Interviewer: The target is nicotinamidase from Actinomycetes, with this sequence: MSRVLVVVDVQNDFCEGGSLAVAGGAATASAISAAVEAGGYDHVVATRDHHIDPGAHFSDHPDYVDSWPPHCVAGTPGADFHPNLTVAPRFEAVFDKGEYAAAYSGFEGSDAAGDSLAEWLREHDASDVDVCGIATDYCVMATALDAARAGFATRVLLPLTAAVAPANVPSVVNDLTAAGVTVA

The starting minibinder is: SRALRRFYRALGREYRAFLRAARRAINNPGATPYDKYVKLTDASYRFKRRNQRAIKRLPESDKEAAYKAYSKVASLVFLIELRQLRASLQ

This is the structural model for those sequences.
Amino acid sequence: MSRVLVVVDVQNDFCEGGSLAVAGGAATASAISAAVEAGGYDHVVATRDHHIDPGAHFSDHPDYVDSWPPHCVAGTPGADFHPNLTVAPRFEAVFDKGEYAAAYSGFEGSDAAGDSLAEWLREHDASDVDVCGIATDYCVMATALDAARAGFATRVLLPLTAAVAPANVPSVVNDLTAAGVTVA
Amino acid sequence: SRALRRFYRALGREYRAFLRAARRAINNPGATPYDKYVKLTDASYRFKRRNQRAIKRLPESDKEAAYKAYSKVASLVFLIELRQLRASLQ
């Protein structure tokens, strides 16, 4: 039985200065690094948006509701982990998602070996999964809901997340709690 | 190619199957917005996994065209999913 931290989408384009910046992203990356350095996890893994051609998800005229500017494009600095995420070289696996279809949940991603996050977690005897990263109300929420549905004891580390819309956070907490996810 | 034409037909069938499942989930009067979103993600993930596996089996020369067609349809699937996510957040 192991405790795993899943670090969701802490990438340059989702942080200050990026094409789809979330307020507090850089500070969140620093806080996550400190939490990883403090220890207590048997494994730490990450997810990334990793877009090659996600179709109409990208637009030259985005409405920020149904379409977005190009972001986290594979092979560009925008897709790289933020430099404040100093622990990134220590991630045991990175699950890339969204290459040809937009995806919020890290459970849609694959690592270098082609394994899903769920397969990886089971192979490493995971029982407890903590989720952090960007954004509280999108990829973090979706990943945590999927982790709970996959049978893991799931906790979202809310202070280690950044929300696209802070006003969404109470609803996110309600949905997570209804799904059996602990919000810390 | 013949393999690519078979893929296009399967893509259409899988999209229609997704739409049927999505309609059932969204139109369930006893389900909360969150419950509807969860059911919708089940349908969406099945659609994505089946098509991605099908593309992997195609000849390399067909994969670029297949991914392009897949991405166009998958964008429509994602929009339905996203709109339901937002409904759950109110």

Designer: All structures and outcomes here are computed predictions, not experimental measurements.

Interviewer: Binder S88, on helix 3, hydrogen-bonds to target D175. What's the binding outcome of S88→M?

Designer: A large predicted improvement, making this mutant the running best. Methionine gives up the hydrogen bond and only brushes target M141, L145 and D175, while binder F78 and L82 gain contact with target W68. A larger nonpolar side chain may suit this patch, though such light contacts hardly explain so large a gain.

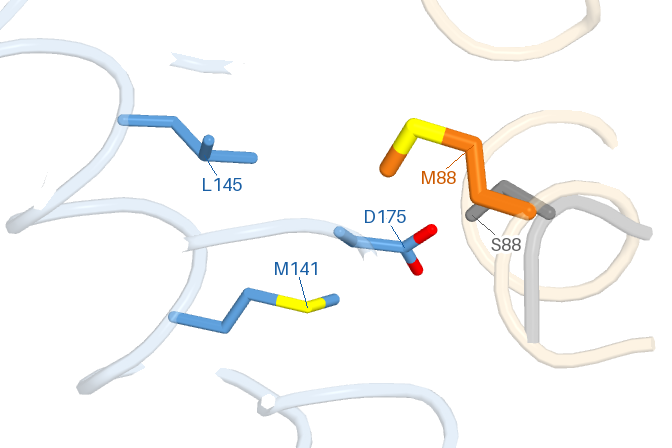
S88→M near target M141, L145 and D175, with the old side chain gray, the new one orange and target residues blue. Each close-up shows one of several predicted models, with close polar atoms joined by dashes; only those that persist from model to model count as bonds in the text.

Interviewer: Binder R86, on helix 3, lies against target V65 and hydrogen-bonds to its backbone. Does R86→A push affinity up or down?

Designer: Far down, in the prediction, so arginine stays. Alanine makes no lasting contact, and binder F78 and L82 lose target W68. The long side chain probably helps hold that target loop.

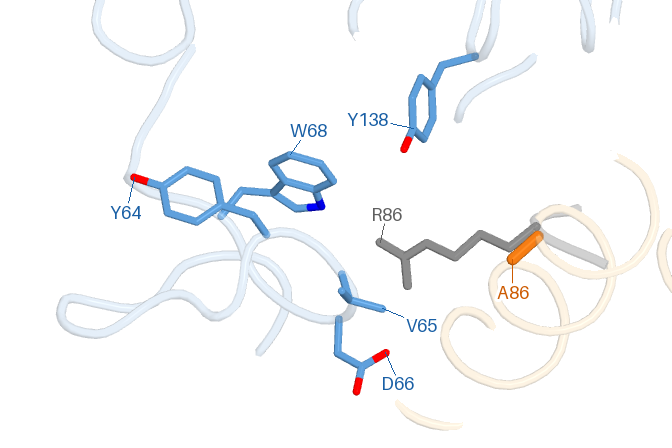
R86→A with target V65, D66 and W68.

Interviewer: Binder Y70, on helix 3, rests against target Y100 and A101. Tell me if Y70→I compromises binding.

Designer: Yes, predicted binding suffers badly. Isoleucine merely grazes target Y100 and loses A101. A short, branched side chain apparently cannot cover this loop as the ring does.

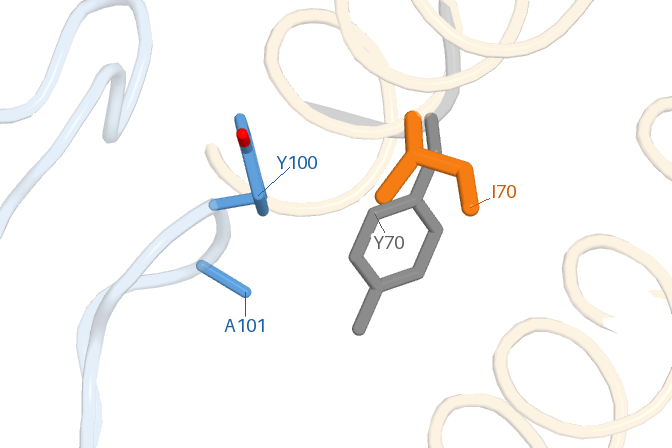
Y70→I with target Y100 and A101.

Interviewer: On helix 3, binder F78 touches target H57, W68, A102 and Y104, and binder L82 touches target W68, Y104 and Y138. What does F78→D + L82→Q do to affinity?

Designer: It is predicted to reduce it sharply. Aspartate hydrogen-bonds to the backbone of target A102 and glutamine to target Y104, but most contact with the aromatic rings disappears. Burying a charge among them is probably costly, although neither change is isolated.

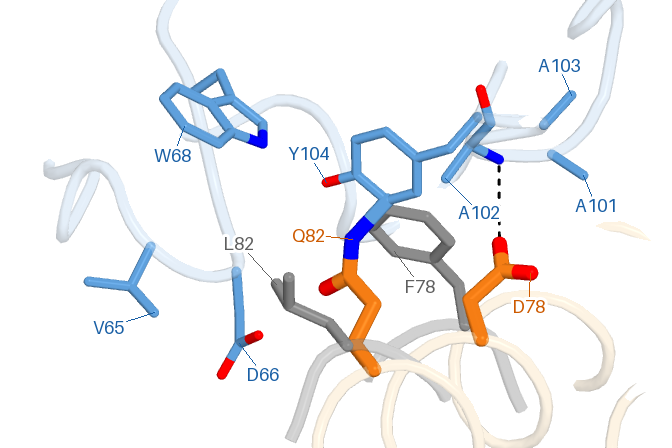
F78→D + L82→Q with target W68, A102 and Y104.

Interviewer: Binder V38, on helix 2, sits against target R149. Does the V38→A mutant bind less or more avidly than the running best?

Designer: About equally avidly, as modelled, so valine stays. Alanine still touches target R149 and hydrogen-bonds to it through the binder backbone, suggesting that valine's extra bulk adds little.

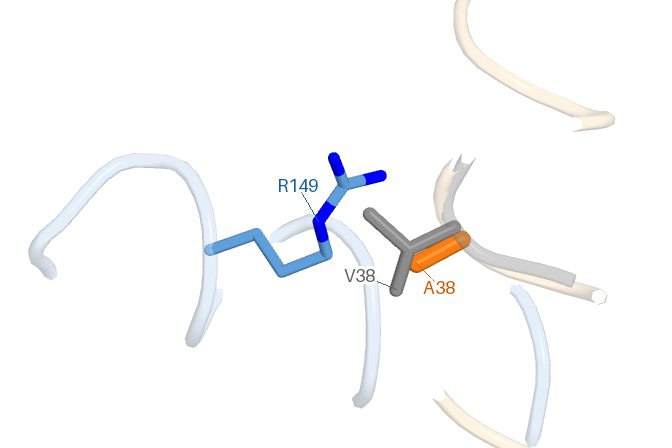
V38→A with target R149.

Interviewer: Binder D42, on helix 2, forms a salt bridge with target R149, while binder Y70 covers target Y100 and A101. Will D42→K + Y70→V let the binder engage more strongly?

Designer: No, it is expected to engage far less strongly. The binder cannot be placed reliably, so its contacts are unknown. Lysine may repel target R149, and valine may fall short as isoleucine does.

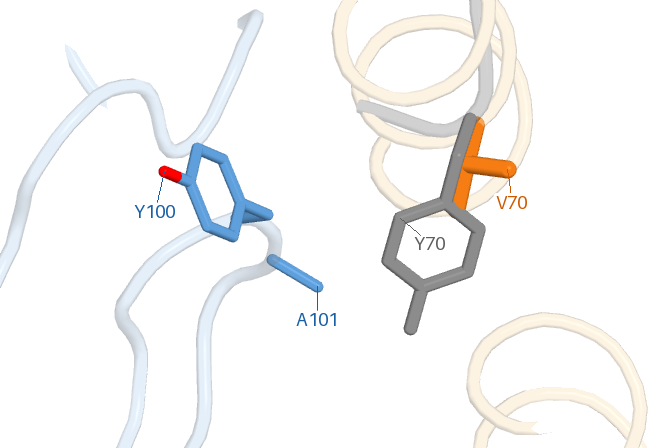
Y70→V with target Y100 and A101.

Interviewer: Binder Y45, on helix 2, touches target E108 and hydrogen-bonds to target D146. Binder S71, on helix 3, hydrogen-bonds to the target backbone at D53 and Y100. What comes of Y45→G + S71→M?

Designer: A large predicted reduction, again without a trustworthy placement. Glycine removes a side chain and may loosen the helix, while methionine may crowd the target loops. Either could be responsible.

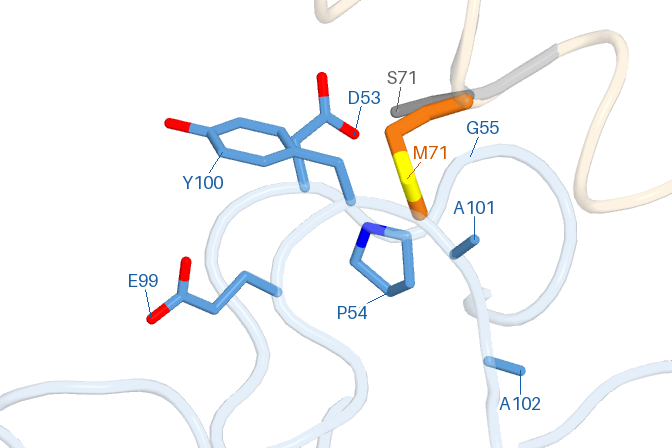
S71→M, with the mutant laid onto the earlier design's pose, near target D53 and Y100.

Interviewer: Binder Y70 meets target Y100 and A101, and binder F78 meets target H57, W68, A102 and Y104. Which way does Y70→W + F78→W move affinity?

Designer: Steeply down, by the prediction. Binder W70 only skims target Y100, and binder W78 loses target W68. Binder K48 and S75 also lose hydrogen bonds to the target backbone, suggesting that one or both rings are too bulky.

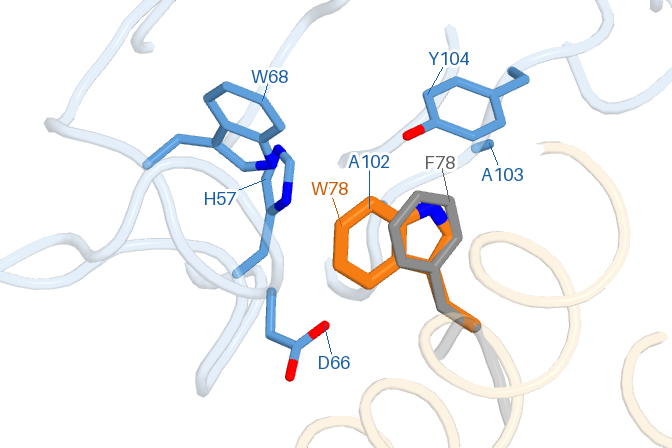
F78→W with target H57, W68, A102 and Y104.

Interviewer: Binder Y45 contacts target E108 and D146, and binder L79, on helix 3, contacts target D66. Tell me if Y45→R + L79→R compromises binding.

Designer: It doesn't; it strengthens predicted binding, and both changes join the running best. Binder R45 forms salt bridges with target E108 and D146, despite the nearby positive charge of target R149. Binder R79 lies against target D66. Positive side chains plausibly suit these acidic spots, but the gain belongs to the pair.

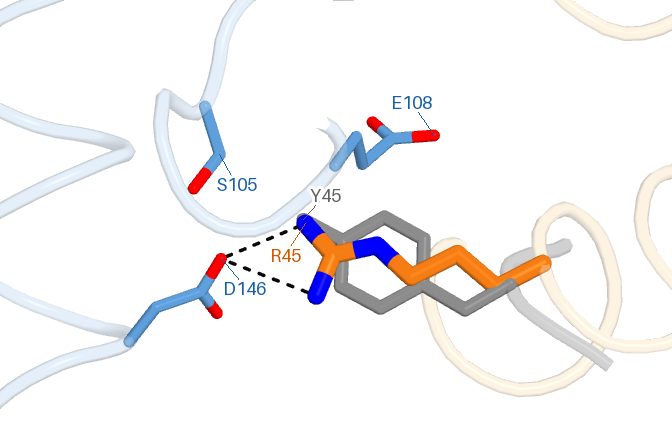
Y45→R with target S105, E108 and D146.

Interviewer: Binder F78 now touches target A102, A103 and Y104. What does F78→Y do to affinity?

Designer: It lowers the computed affinity. Tyrosine reaches target H57 and hydrogen-bonds to target Y104, but loses A103, while binder L82 loses target W68. The new bond may not repay the cost of burying a hydroxyl.

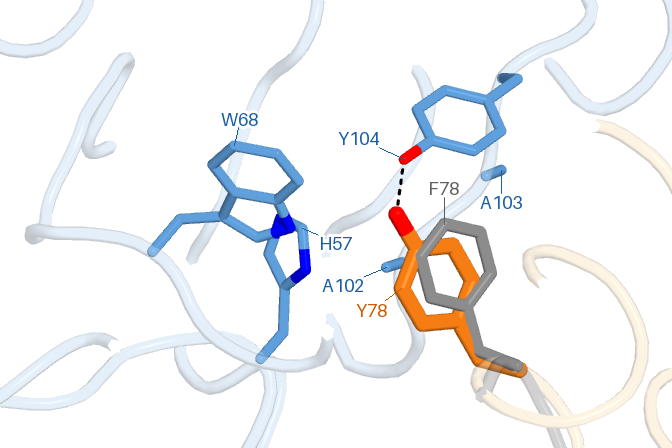
F78→Y with target H57, A103 and Y104.

Interviewer: With binder Y70 against target Y100 and A101, and binder F78 against target A102 through Y104, does Y70→F + F78→Y bind less or more avidly than the running best?

Designer: Less avidly, as predicted for F78→Y alone, and binder Y78 makes the same contacts as in that mutant. Binder F70 keeps both target partners, so the loss probably comes from position 78.

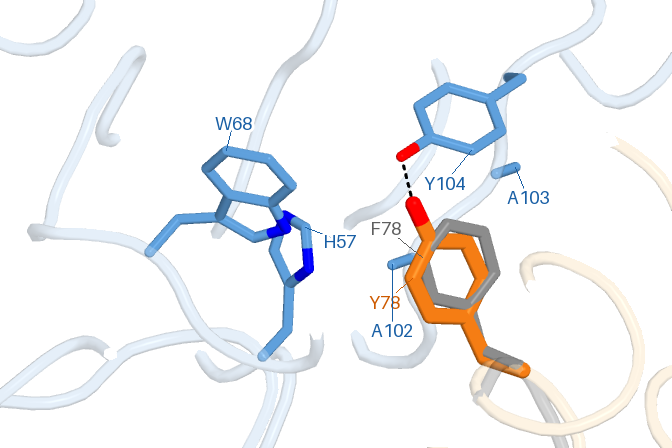
F78→Y with target W68, A102 and Y104.

Interviewer: On helix 3, binder L82 touches target W68, Y104 and Y138, and binder L85 touches target Y104, Y138 and M141. Will L82→N + L85→H let the binder engage more strongly?

Designer: Yes, more strongly in the model, and this becomes the running best. Asparagine hydrogen-bonds to target Y104 and the backbone of V65. Histidine stays against both target tyrosines and hydrogen-bonds to the backbone of target D137. Binder R86 no longer rests on target V65, but binder F78 regains target W68. Together, the changes seem to add polar bonds while preserving much of the aromatic contact.

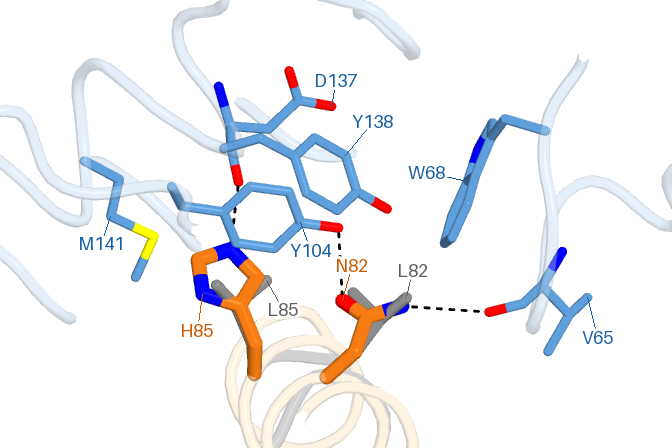
L82→N + L85→H with target V65, Y104, D137 and Y138.

Interviewer: Binder R45 pairs with target E108 and D146, and binder M88 lightly touches target M141, L145, S171 and D175. What's the outcome of R45→Y + M88→L?

Designer: No meaningful predicted shift, so the running best stands. Tyrosine touches both acids and hydrogen-bonds to target D146, while leucine settles against target M141 and D175. Both may be adequate substitutes, or their effects may cancel.

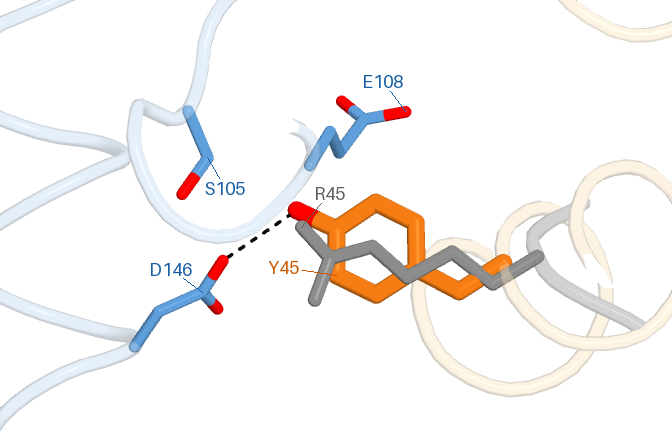
R45→Y with target S105, E108 and D146.

Interviewer: Binder D42 pairs with target R149. Binder L89, on helix 3, touches target D137, Y138, M141 and N168, and its backbone hydrogen-bonds to target S171. Does D42→A + L89→F push affinity up or down?

Designer: Down, the prediction says. Alanine loses the salt bridge. Phenylalanine gains target V172 but loses Y138 and the bond to S171. The missing charge pair is a plausible cause, though the larger ring may contribute.

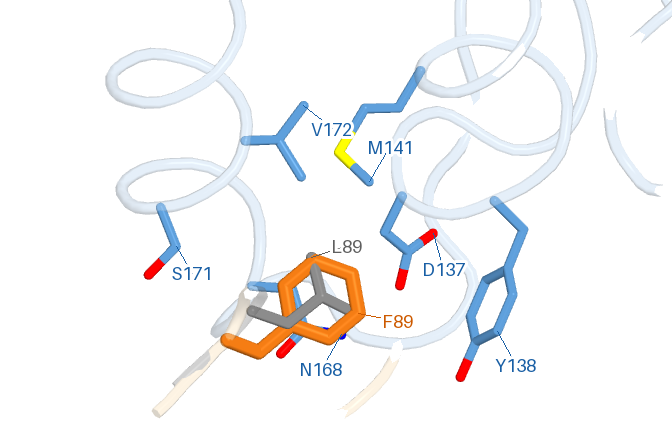
L89→F with target Y138, M141, S171 and V172.

Interviewer: Binder D42 has that bridge to target R149, and binder S71 bonds to the target backbone at D53 and Y100. Tell me if D42→K + S71→V compromises binding.

Designer: Yes, modelled binding is severely compromised. Lysine finds no stable partner, and valine touches target D53 and Y100 without hydrogen bonds. The binder shifts, and its Y70 and A74 lose target A101. Charge repulsion and the missing hydroxyl could both matter.

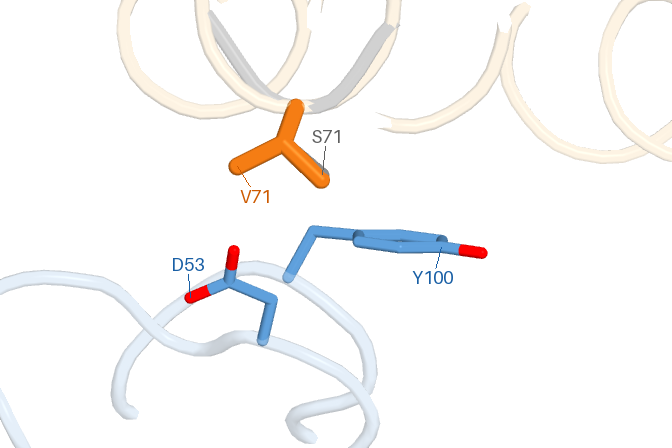
S71→V, with the old binder laid onto the new pose, near target D53 and Y100.

Interviewer: Which design is best overall?

Designer: The one carrying Y45→R + L79→R + L82→N + L85→H + S88→M, predicted to bind far better than the start: SRALRRFYRALGREYRAFLRAARRAINNPGATPYDKYVKLTDASRRFKRRNQRAIKRLPESDKEAAYKAYSKVASLVFRIENRQHRAMLQ

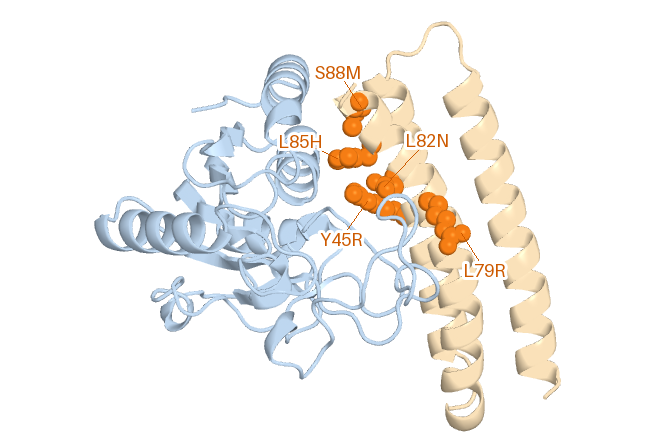
The whole final complex, with the target pale blue, the binder pale orange and side chains that differ from the start as orange spheres.

Interviewer: What does this target want from a binder?

Designer: On binder helix 3, the predictions favor tyrosine, or perhaps phenylalanine, at 70 against target Y100 and A101, and phenylalanine at 78 against target W68 and Y104. They favor methionine over serine at binder position 88, with leucine a possible substitute. Binder R86 is worth keeping, although its contacts fade in the final design, whereas position 38 tolerates alanine.

Evidence from paired changes is less certain. It favors binder N82 with H85 for hydrogen bonds to the target loops, and binder R45 with R79 facing the target's acids. It also supports keeping binder D42 opposite target R149, a small hydrogen-bonding serine at binder position 71, and leucine at 89.

The predictions disfavor isoleucine at binder position 70, tyrosine at 78 and alanine at 86. They also go against combinations that remove or reverse the charge at 42, put an acid at 78, or enlarge both 70 and 78 to tryptophan.